A tryptophan in a loop, following two leucines and a proline, was the most distinctive residue of the binding site. The target was an ATP-binding cassette domain-containing protein from a Deltaproteobacteria bacterium, and the binder was a 66-residue helical miniprotein. All structures were modeled, so every effect on binding was a prediction, not a measurement.

Target sequence: MIQVRDLAASYSERGSKKIIFEALSFDIASGVPLSVIGPSGCGKTTLLYLLSGLKKPEKGEILFRGEPLNGHRREIALVLQHYGLLPWKTVFQNASLGLRIRGYSKKEAREVVFPILQELGIDHLLDRFPNQLSGGEKQRVAIARALALRPSLLLLDEPFSSLDAFTRENLQTLILSICQQRKLSLVHVTHSIEEAVFLGEKALVMNEGGYELLSINGLSVDERDSKYRKSQLFHQYCNLLREQLKR

Starting binder: MTKEEELDKIVEEAVKKYGEAAKKYAVRPKYSFLLLLLQYEVPKDSELYKAIVEYMKENFEEYMKR

This is the structural model for those sequences.
């Protein structure tokens, strides 16, 4: 799905160049969830924008399905921490936004969007406005909007950071299920060790000393449930990531 | 220059120099709407674009002062 080769990125601050990372190389196989974890300012969000094609690398390259990633691709959907829901539009209108821009009729857009809203458990909210939604419901609408254009890669930036624990855990399980059923590749950025271990089959641990790509577990999506969260294996991987972050 | 023109310029600069603009414009709500314009390729001459820009202007100025 994605191949990253010797990637370098920096940004300018007060006329000086601050290097974010250098020589970053890794692969993302189709259907293998990747968690990106590290402290604030280590380049997690910058990496997401590079993977989305919204930012061009200074050095190295990114291949998407074997071809150089040159600019934004419709197959790659990026969802930021803040939902971006239009407050004067309903859940349906927000979720169908991209389709309607591309000329789909209301009826055609509904045929695509309604099953997605059902998968996300929010089809009963179709006519609601964003101010009538919980944070978890808003996030599900933002994800529905991203899924409506049928991406191959979903990029999530801190998708659970403002949610209570129960809502967060339910959404995590739901996202994994949807990605598996749709064979959708997932990359999510988080500062939460537990989220990284639960969602990822691989974790990219980033810090000032470099980066490390770890394999977390071989458990299927169906085995990643509340019992897994309480398991010794889960906590062992959490400790592994915690030690890597300290380096 | 009007606030509308300033916002349009900021959106274009963010598209062009994402890393440099991100810190200045990384106020949570407005960043999401910037992504919405860019990712969904909202036509600049559409009523939707105008509505989104107008909403950003009403809220963006408040966040720009922080």
């Amino acid at each position: 799905m994605i191949q990253v080769r010797d990637l370098a990125a920096s940004y300018s601050e007060r006329g000086s160049k601050k290097i974010i990372f250098e020589a970053l190389s890794f692969d993302i196989a189709s259907g293998v969830p990747l968690s990106v974890i590290g402290p604030s300012g280590c380049g997690k969000t910058t990496l997401l924008y590079l993977l989305s094609g919204l930012k061009k690398p200074e050095k190295g390259e990114i291949l998407f399905r074997g071809e150089p990633l040159n600019g934004h691709r419709r197959e790659i959907a990026l969802v930021l921490q803040h939902y971006g829901l239009l407050p004067w539009k309903t859940v349906f209108q927000n979720a169908s936004l991209g389709l309607r821009i591309r000329g789909y009729s209301k009826k055609e857009a509904r045929e695509v969007v309604f099953p997605i809203l059902q998968e996300l458990g929010i089809d009963h909210l179709l006519d609601r406005f964003p101010n009538q939604l919980s944070g978890g419901e808003k996030q599900r609408v933002a994800i529905a909007r991203a899924l409506a254009l049928r991406p191959s890669l979903l990029l999530l930036d801190e998708p659970f950071s403002s949610l209570d624990a129960f809502t967060r855990e339910n959404l995590q399980t739901l996202i994994l299920s949807i990605c598996q059923q749709r064979k959708l590749s997932l990359v999510h950025v988080t500062h939460s060790i537990e989220e990284a271990v639960f969602l990822g089959e691989k974790a990219l641990v980033m810090n000032e000393g470099g980066y490390e790509l770890l394999s977390i577990n071989g458990l299927s999506v169906d085995e990643r449930d509340s019992k897994y969260r309480k398991s010794q294996l889960f906590h062992q991987y959490c400790n592994l990531l915690r030690e890597q972050l300290k380096r | 220059m009007t606030k509308e023109e300033e916002l349009d310029k900021i959106v274009e600069e963010a598209v062009k120099k994402y890393g440099e603009a991100a810190k200045k414009y990384a106020v949570r709500p407005k960043y999401s709407f910037l992504l919405l314009l860019l990712q969904y390729e909202v036509p600049k001459d559409s009523e939707l674009y105008k509505a989104i820009v107008e909403y950003m202007k009403e809220n963006f100025e408040e966040y720009m002062k922080r």

The binder's third helix lay against that tryptophan, target W88. Its second helix reached across target L78, L80 and G84 toward L97 and L149.

## Candidate 1: positions 34, 36 and 59

The L34M, L36I, N59Q variant was predicted to engage the target more strongly than the starting design. Flexible M34 reached target L54, whereas the leucine had found no steady partner. Position 36 moved its contact from target L97 to G84, a glycine that leaves room for a branched neighbor, and position 59 stayed off the interface. The added nonpolar contact may have helped, though no edit was tested alone. All three were kept.

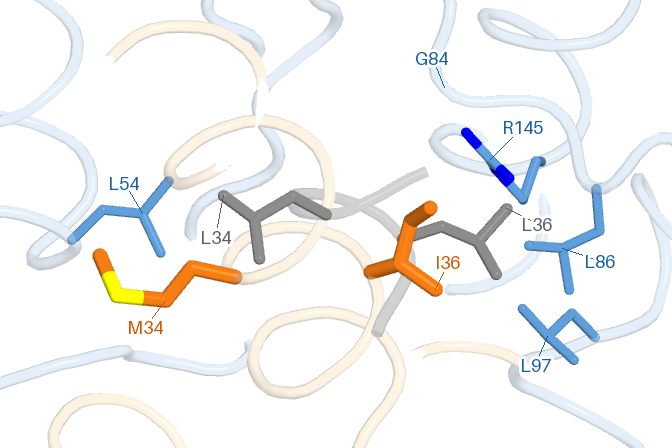
L36I and L34M near target L54, G84 and L97, with old side chains gray, new ones orange and target residues blue. In every panel, a dashed line is a polar contact in that particular model; the discussion ignores those that don't recur across predictions.

## Candidate 2: positions 31 and 32

Y31F and S32F were examined next, and predicted binding was essentially unaffected. F31 still lay against target Y49, suggesting that the tyrosine hydroxyl was dispensable. F32 settled onto target L80, which the serine had only grazed, but binder I36 lost target G84. Neither edit was kept.

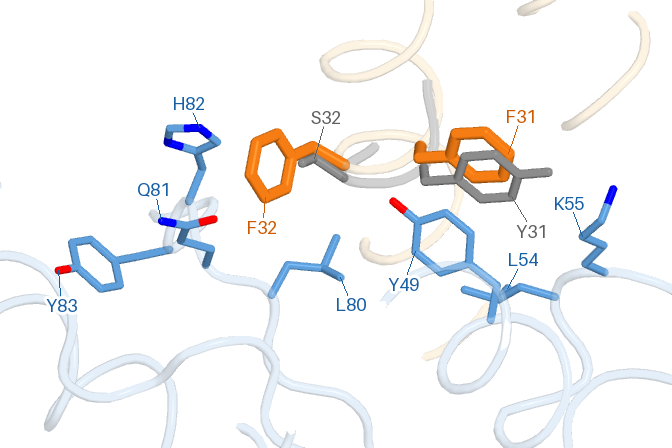
Y31F and S32F near target Y49, L80 and H82.

## Candidate 3: positions 23, 27 and 41

For K23L, V27I and E41Y, the takeaway was that predicted binding deteriorated sharply. The variant could not be placed reliably and was dropped. Binder K23 had only brushed target S12 and V27 had no steady partner, but E41 had formed salt bridges with target R74 and R102. Losing that charge was a plausible cause.

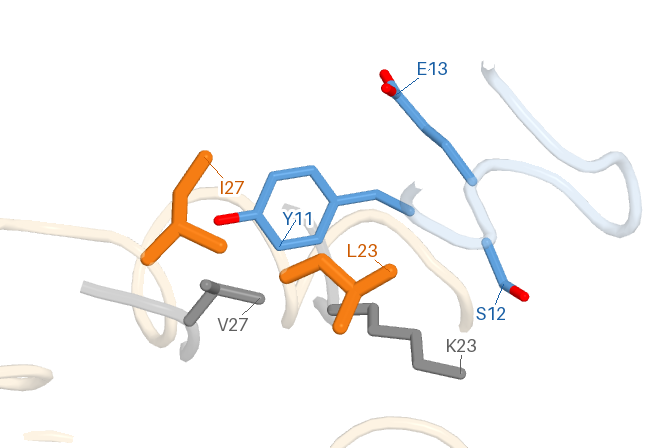
K23L and V27I laid onto the earlier pose, near target Y11, S12 and E13.

## Candidate 4: positions 41 and 52

The E41D, I52L variant was predicted to bind less strongly than the best design so far. L52 touched target L86 and W88 just as isoleucine had. Aspartate, one carbon shorter than glutamate, held target R74 but lost R102, so reach may have mattered as well as charge. Both edits were discarded.

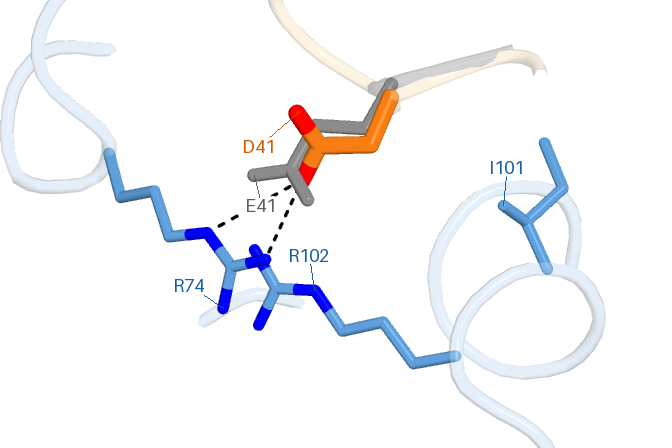
E41D near target R74, I101 and R102.

## Candidate 5: positions 23, 31 and 41

With K23A, Y31H and E41L, predicted binding was greatly diminished, and no dependable pose emerged. Leucine could not replace the salt bridges of binder E41, and histidine offered a smaller, more polar ring where Y31 had met target Y49. The individual costs were unresolved, and nothing was retained.

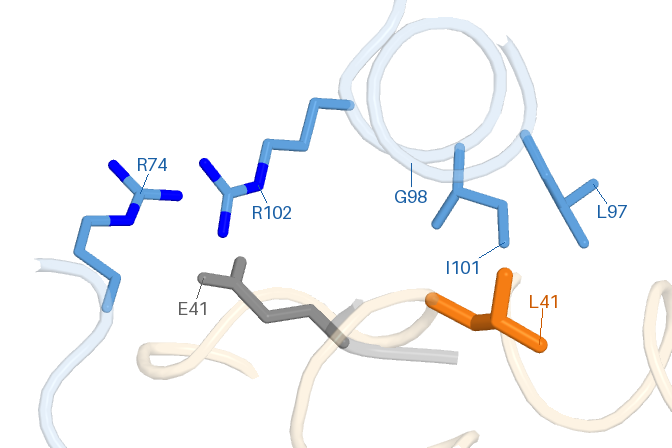
E41L near target R74, I101 and R102.

## Candidate 6: positions 27, 35, 39 and 58

V27I, L35A, Q39K and E58D together improved predicted binding. Binder Q39 had hydrogen-bonded to the backbone of target L78. K39 instead bonded to the backbone of target S52, R73 and I76 and to H72, which binder E41 now also engaged. Lysine's ammonium group suits a cluster of backbone carbonyls, and this may have outweighed the looser contact of A35 with target L54, L78 and L80. Positions 27 and 58 had no steady partners. All four edits went forward.

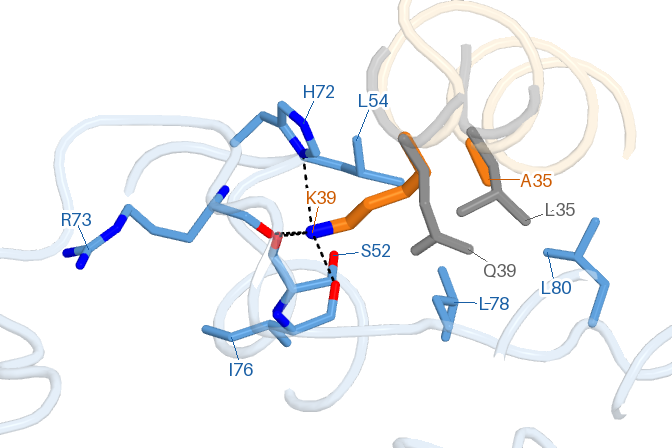
Q39K and L35A near target S52, H72, R73, I76 and L78.

## Candidate 7: positions 20, 32, 39 and 40

The E20D, S32I, K39N, Y40Q variant was predicted to bind far less strongly than the best design so far, and its placement was uncertain. Asparagine was probably too short for the hydrogen bonds of K39. Glutamine removed the ring that binder Y40 had set among target L97, G98, R145 and L149. Changes beside target R14 and L80, from positions 20 and 32, could also have contributed. The set was rejected.

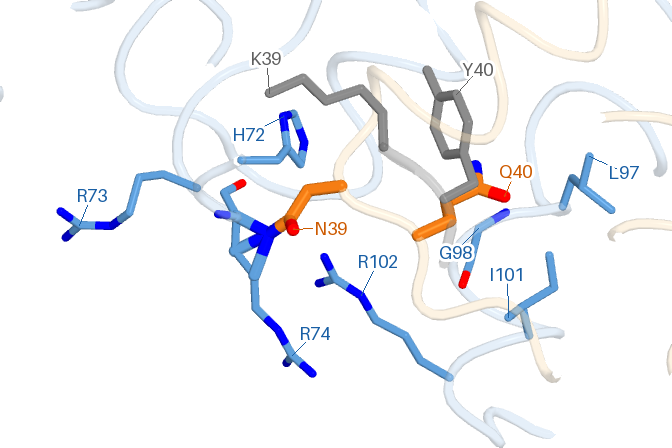
K39N and Y40Q near target H72, R73, L97 and G98.

## Candidate 8: positions 4, 20, 38 and 48

E4F, E20I, L38F and L48F greatly diminished predicted binding and were dropped. The phenylalanines all found partners: F4 and F38 at target L54, and F48 at target K89, L97 and I101. However, binder Y31 lost target L54 and K55, V42 lost I101, and position 20 lost R14. The new rings may have displaced better-fitting contacts.

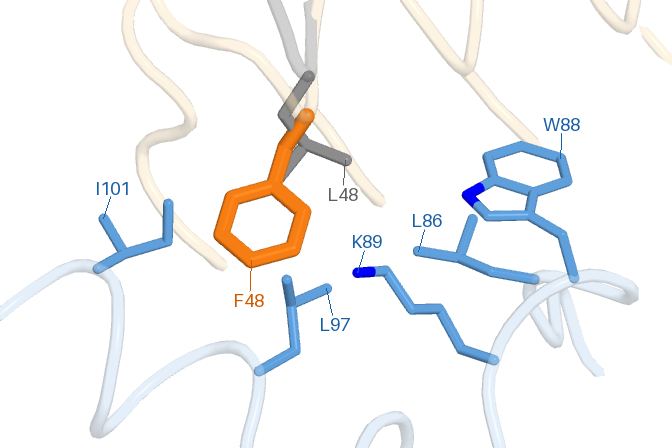
L48F near target K89, L97 and I101.

## Candidate 9: positions 23 and 28

For K23G and R28E, predicted binding deteriorated sharply. Binder R28 had hydrogen-bonded to target T45 and Q81 and paired with D157, while K23 had bonded to the backbone of S12. Neither replacement held a partner, the binder shifted, and its Y31 and M34 left target L54. Charge reversal near an aspartate and a helix-loosening glycine were both plausible causes. Neither edit was kept.

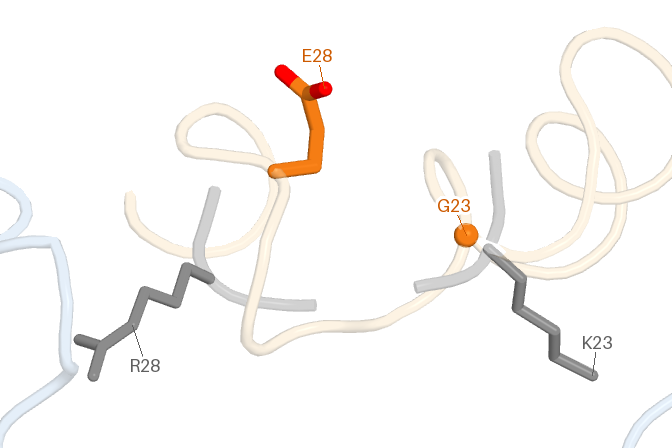
R28E and K23G, with the old binder laid onto the new pose and no target residue close enough to draw.

## Candidate 10: positions 29 and 35

The P29S, A35E variant was predicted to engage the target more strongly than the best design so far. Where alanine had made only glancing contact, E35 lay against target L78 and hydrogen-bonded to its backbone. Binder K39 gave up its bonds to target S52 and H72 and gained contacts with R74 and R102. Position 29 had no steady partner, though removing proline may have eased the helix. Both edits were adopted.

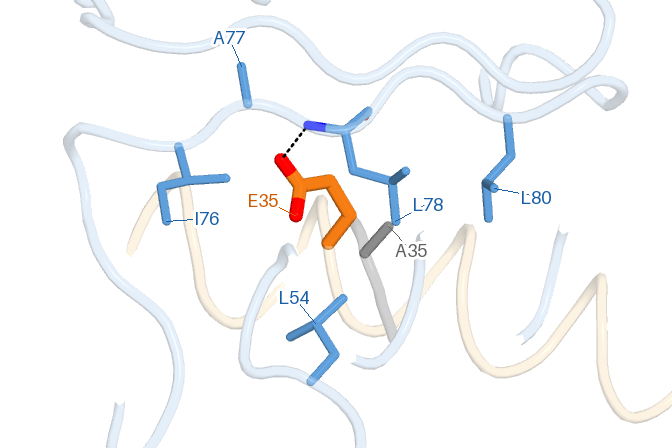
A35E near target L54, L78 and L80.

## Candidate 11: positions 31, 32, 34 and 40

Under Y31F, S32T, M34H and Y40N, predicted binding was greatly diminished. F31 and H34 preserved the earlier contacts, and T32 remained peripheral. N40 gained a hydrogen bond to the backbone of target G98 but no longer reached R145 or L149. A small polar group apparently could not replace the ring, although that edit was not isolated. None was kept.

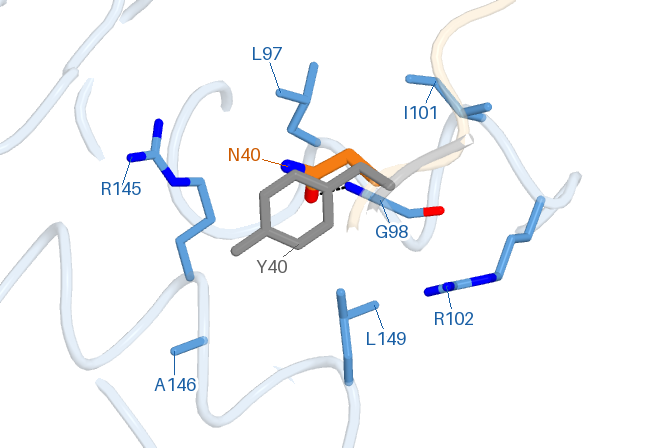
Y40N near target L97, G98, R145 and L149.

## Candidate 12: positions 10, 31 and 32

The takeaway for I10L, Y31K and S32Q was a steep fall in predicted binding, with no trustworthy pose. Positions 10 and 32 had offered little direct contact, whereas binder Y31 had covered target Y49, L54 and K55. Replacing that ring with a positive charge near K55 was the likeliest problem. The edits were discarded.

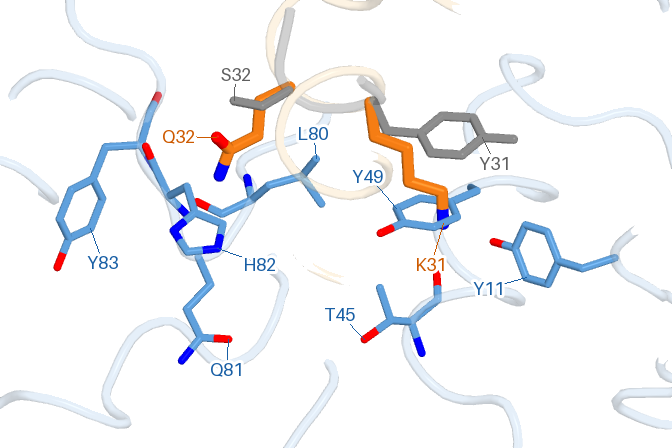
Y31K and S32Q laid onto the earlier pose, near target Y49, L80 and H82.

## Candidate 13: positions 20 and 48

The E20K, L48Y variant was predicted to bind about as strongly as the best design so far. K20 formed a salt bridge with target E13 but sat near the like charge of R14. Y48 added target L97 to the existing I101 contact, while binder E41 lost its bridge to R102. Gains and losses seemed to cancel, and neither edit was adopted.

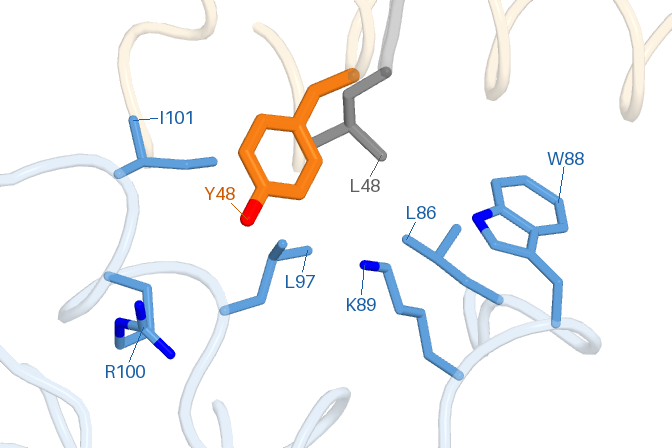
L48Y near target W88, L97 and I101.

## Candidate 14: positions 35 and 55

E35A and Y55L enhanced predicted binding, and both were kept. Returning to alanine gave up the bond to target L78, while binder K39 regained target S52 and H72, and L38 regained L54. L55 rested on target P87 and W88, as tyrosine had. Because the opposite edit at position 35 had also accompanied a gain, the contacts alone did not explain this result.

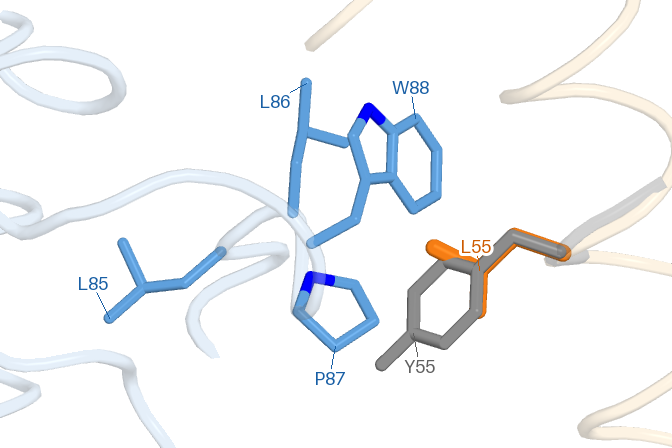
Y55L near target L86, P87 and W88.

## Candidate 15: positions 39 and 41

With K39R and E41S, predicted binding deteriorated. The larger arginine left the lysine's partners and bonded to the backbone of target R74 and A146. Serine only grazed target I101 and R102, losing glutamate's bond to H72 and its salt bridge to R74. Either change could have been responsible, and both were rejected.

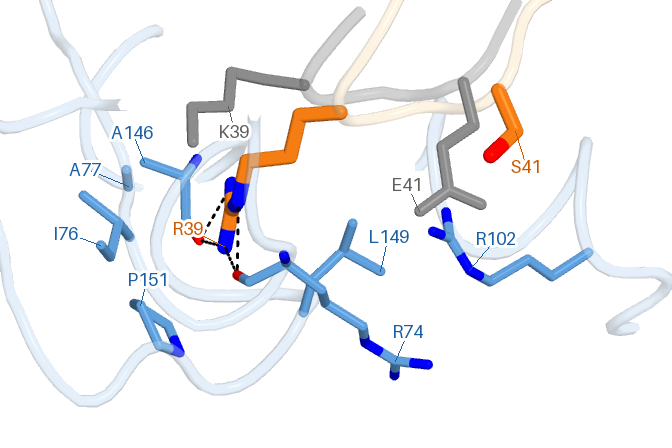
K39R and E41S near target R74, R102 and A146.

## Candidate 16: positions 23, 28, 39 and 41

The K23N, R28N, K39F, E41Y variant was predicted to bind far less strongly than the best design so far and could not be positioned with confidence. Phenylalanine could not make the hydrogen bonds of K39, tyrosine lacked the charge of E41, and asparagine was probably too short to reach target Q81 as R28 had. None was retained.

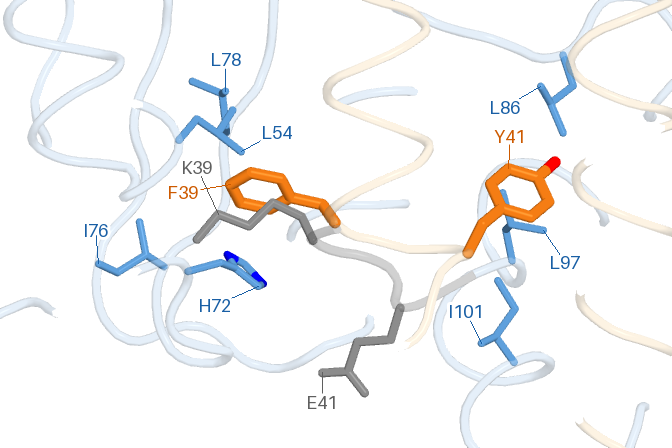
K39F and E41Y near target H72, I76 and I101.

## What the predictions favored

Candidate 14 was the best overall, with a confidently modeled interface and far stronger predicted binding than the start. It carried V27I, P29S, L34M, L35A, L36I, Q39K, Y55L, E58D and N59Q.

Final binder: MTKEEELDKIVEEAVKKYGEAAKKYAIRSKYSFMAILLKYEVPKDSELYKAIVELMKDQFEEYMKR

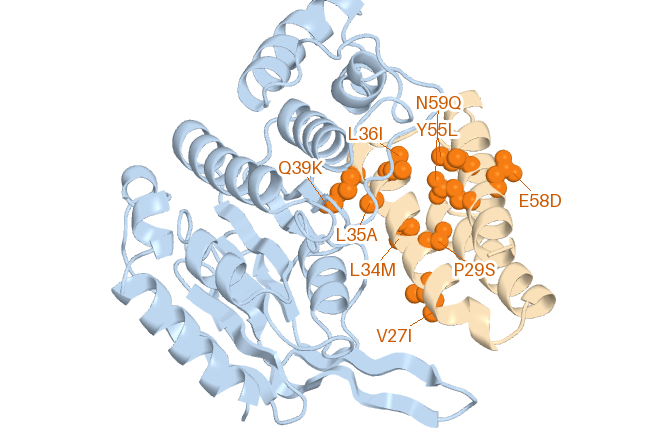
The final complex, with the target pale blue, the binder pale orange and side chains that differ from the start as orange spheres.

Since edits always came in groups, each preference was an inference. The predictions favored aromatic rings at binder position 31, against target Y49, L54 and K55, and at position 40, among target L97, G98, R145 and L149. Aliphatic side chains suited the other nonpolar patches: binder M34 and L38 on target L54, I36 on G84, V42 on I101, and A51, I52 and L55 around W88. Position 35 accepted alanine or glutamate.

The favored polar contacts came from long, charged side chains: binder K39 for the target backbone at S52, R73 and I76, E41 for target H72 and R74, and R28 for Q81. Every candidate that replaced one of these, or K23 near target S12, fared worse. The predictions argued against shortening or neutralizing those residues, putting polar side chains in place of the rings at 31 and 40, and adding several bulky rings at once.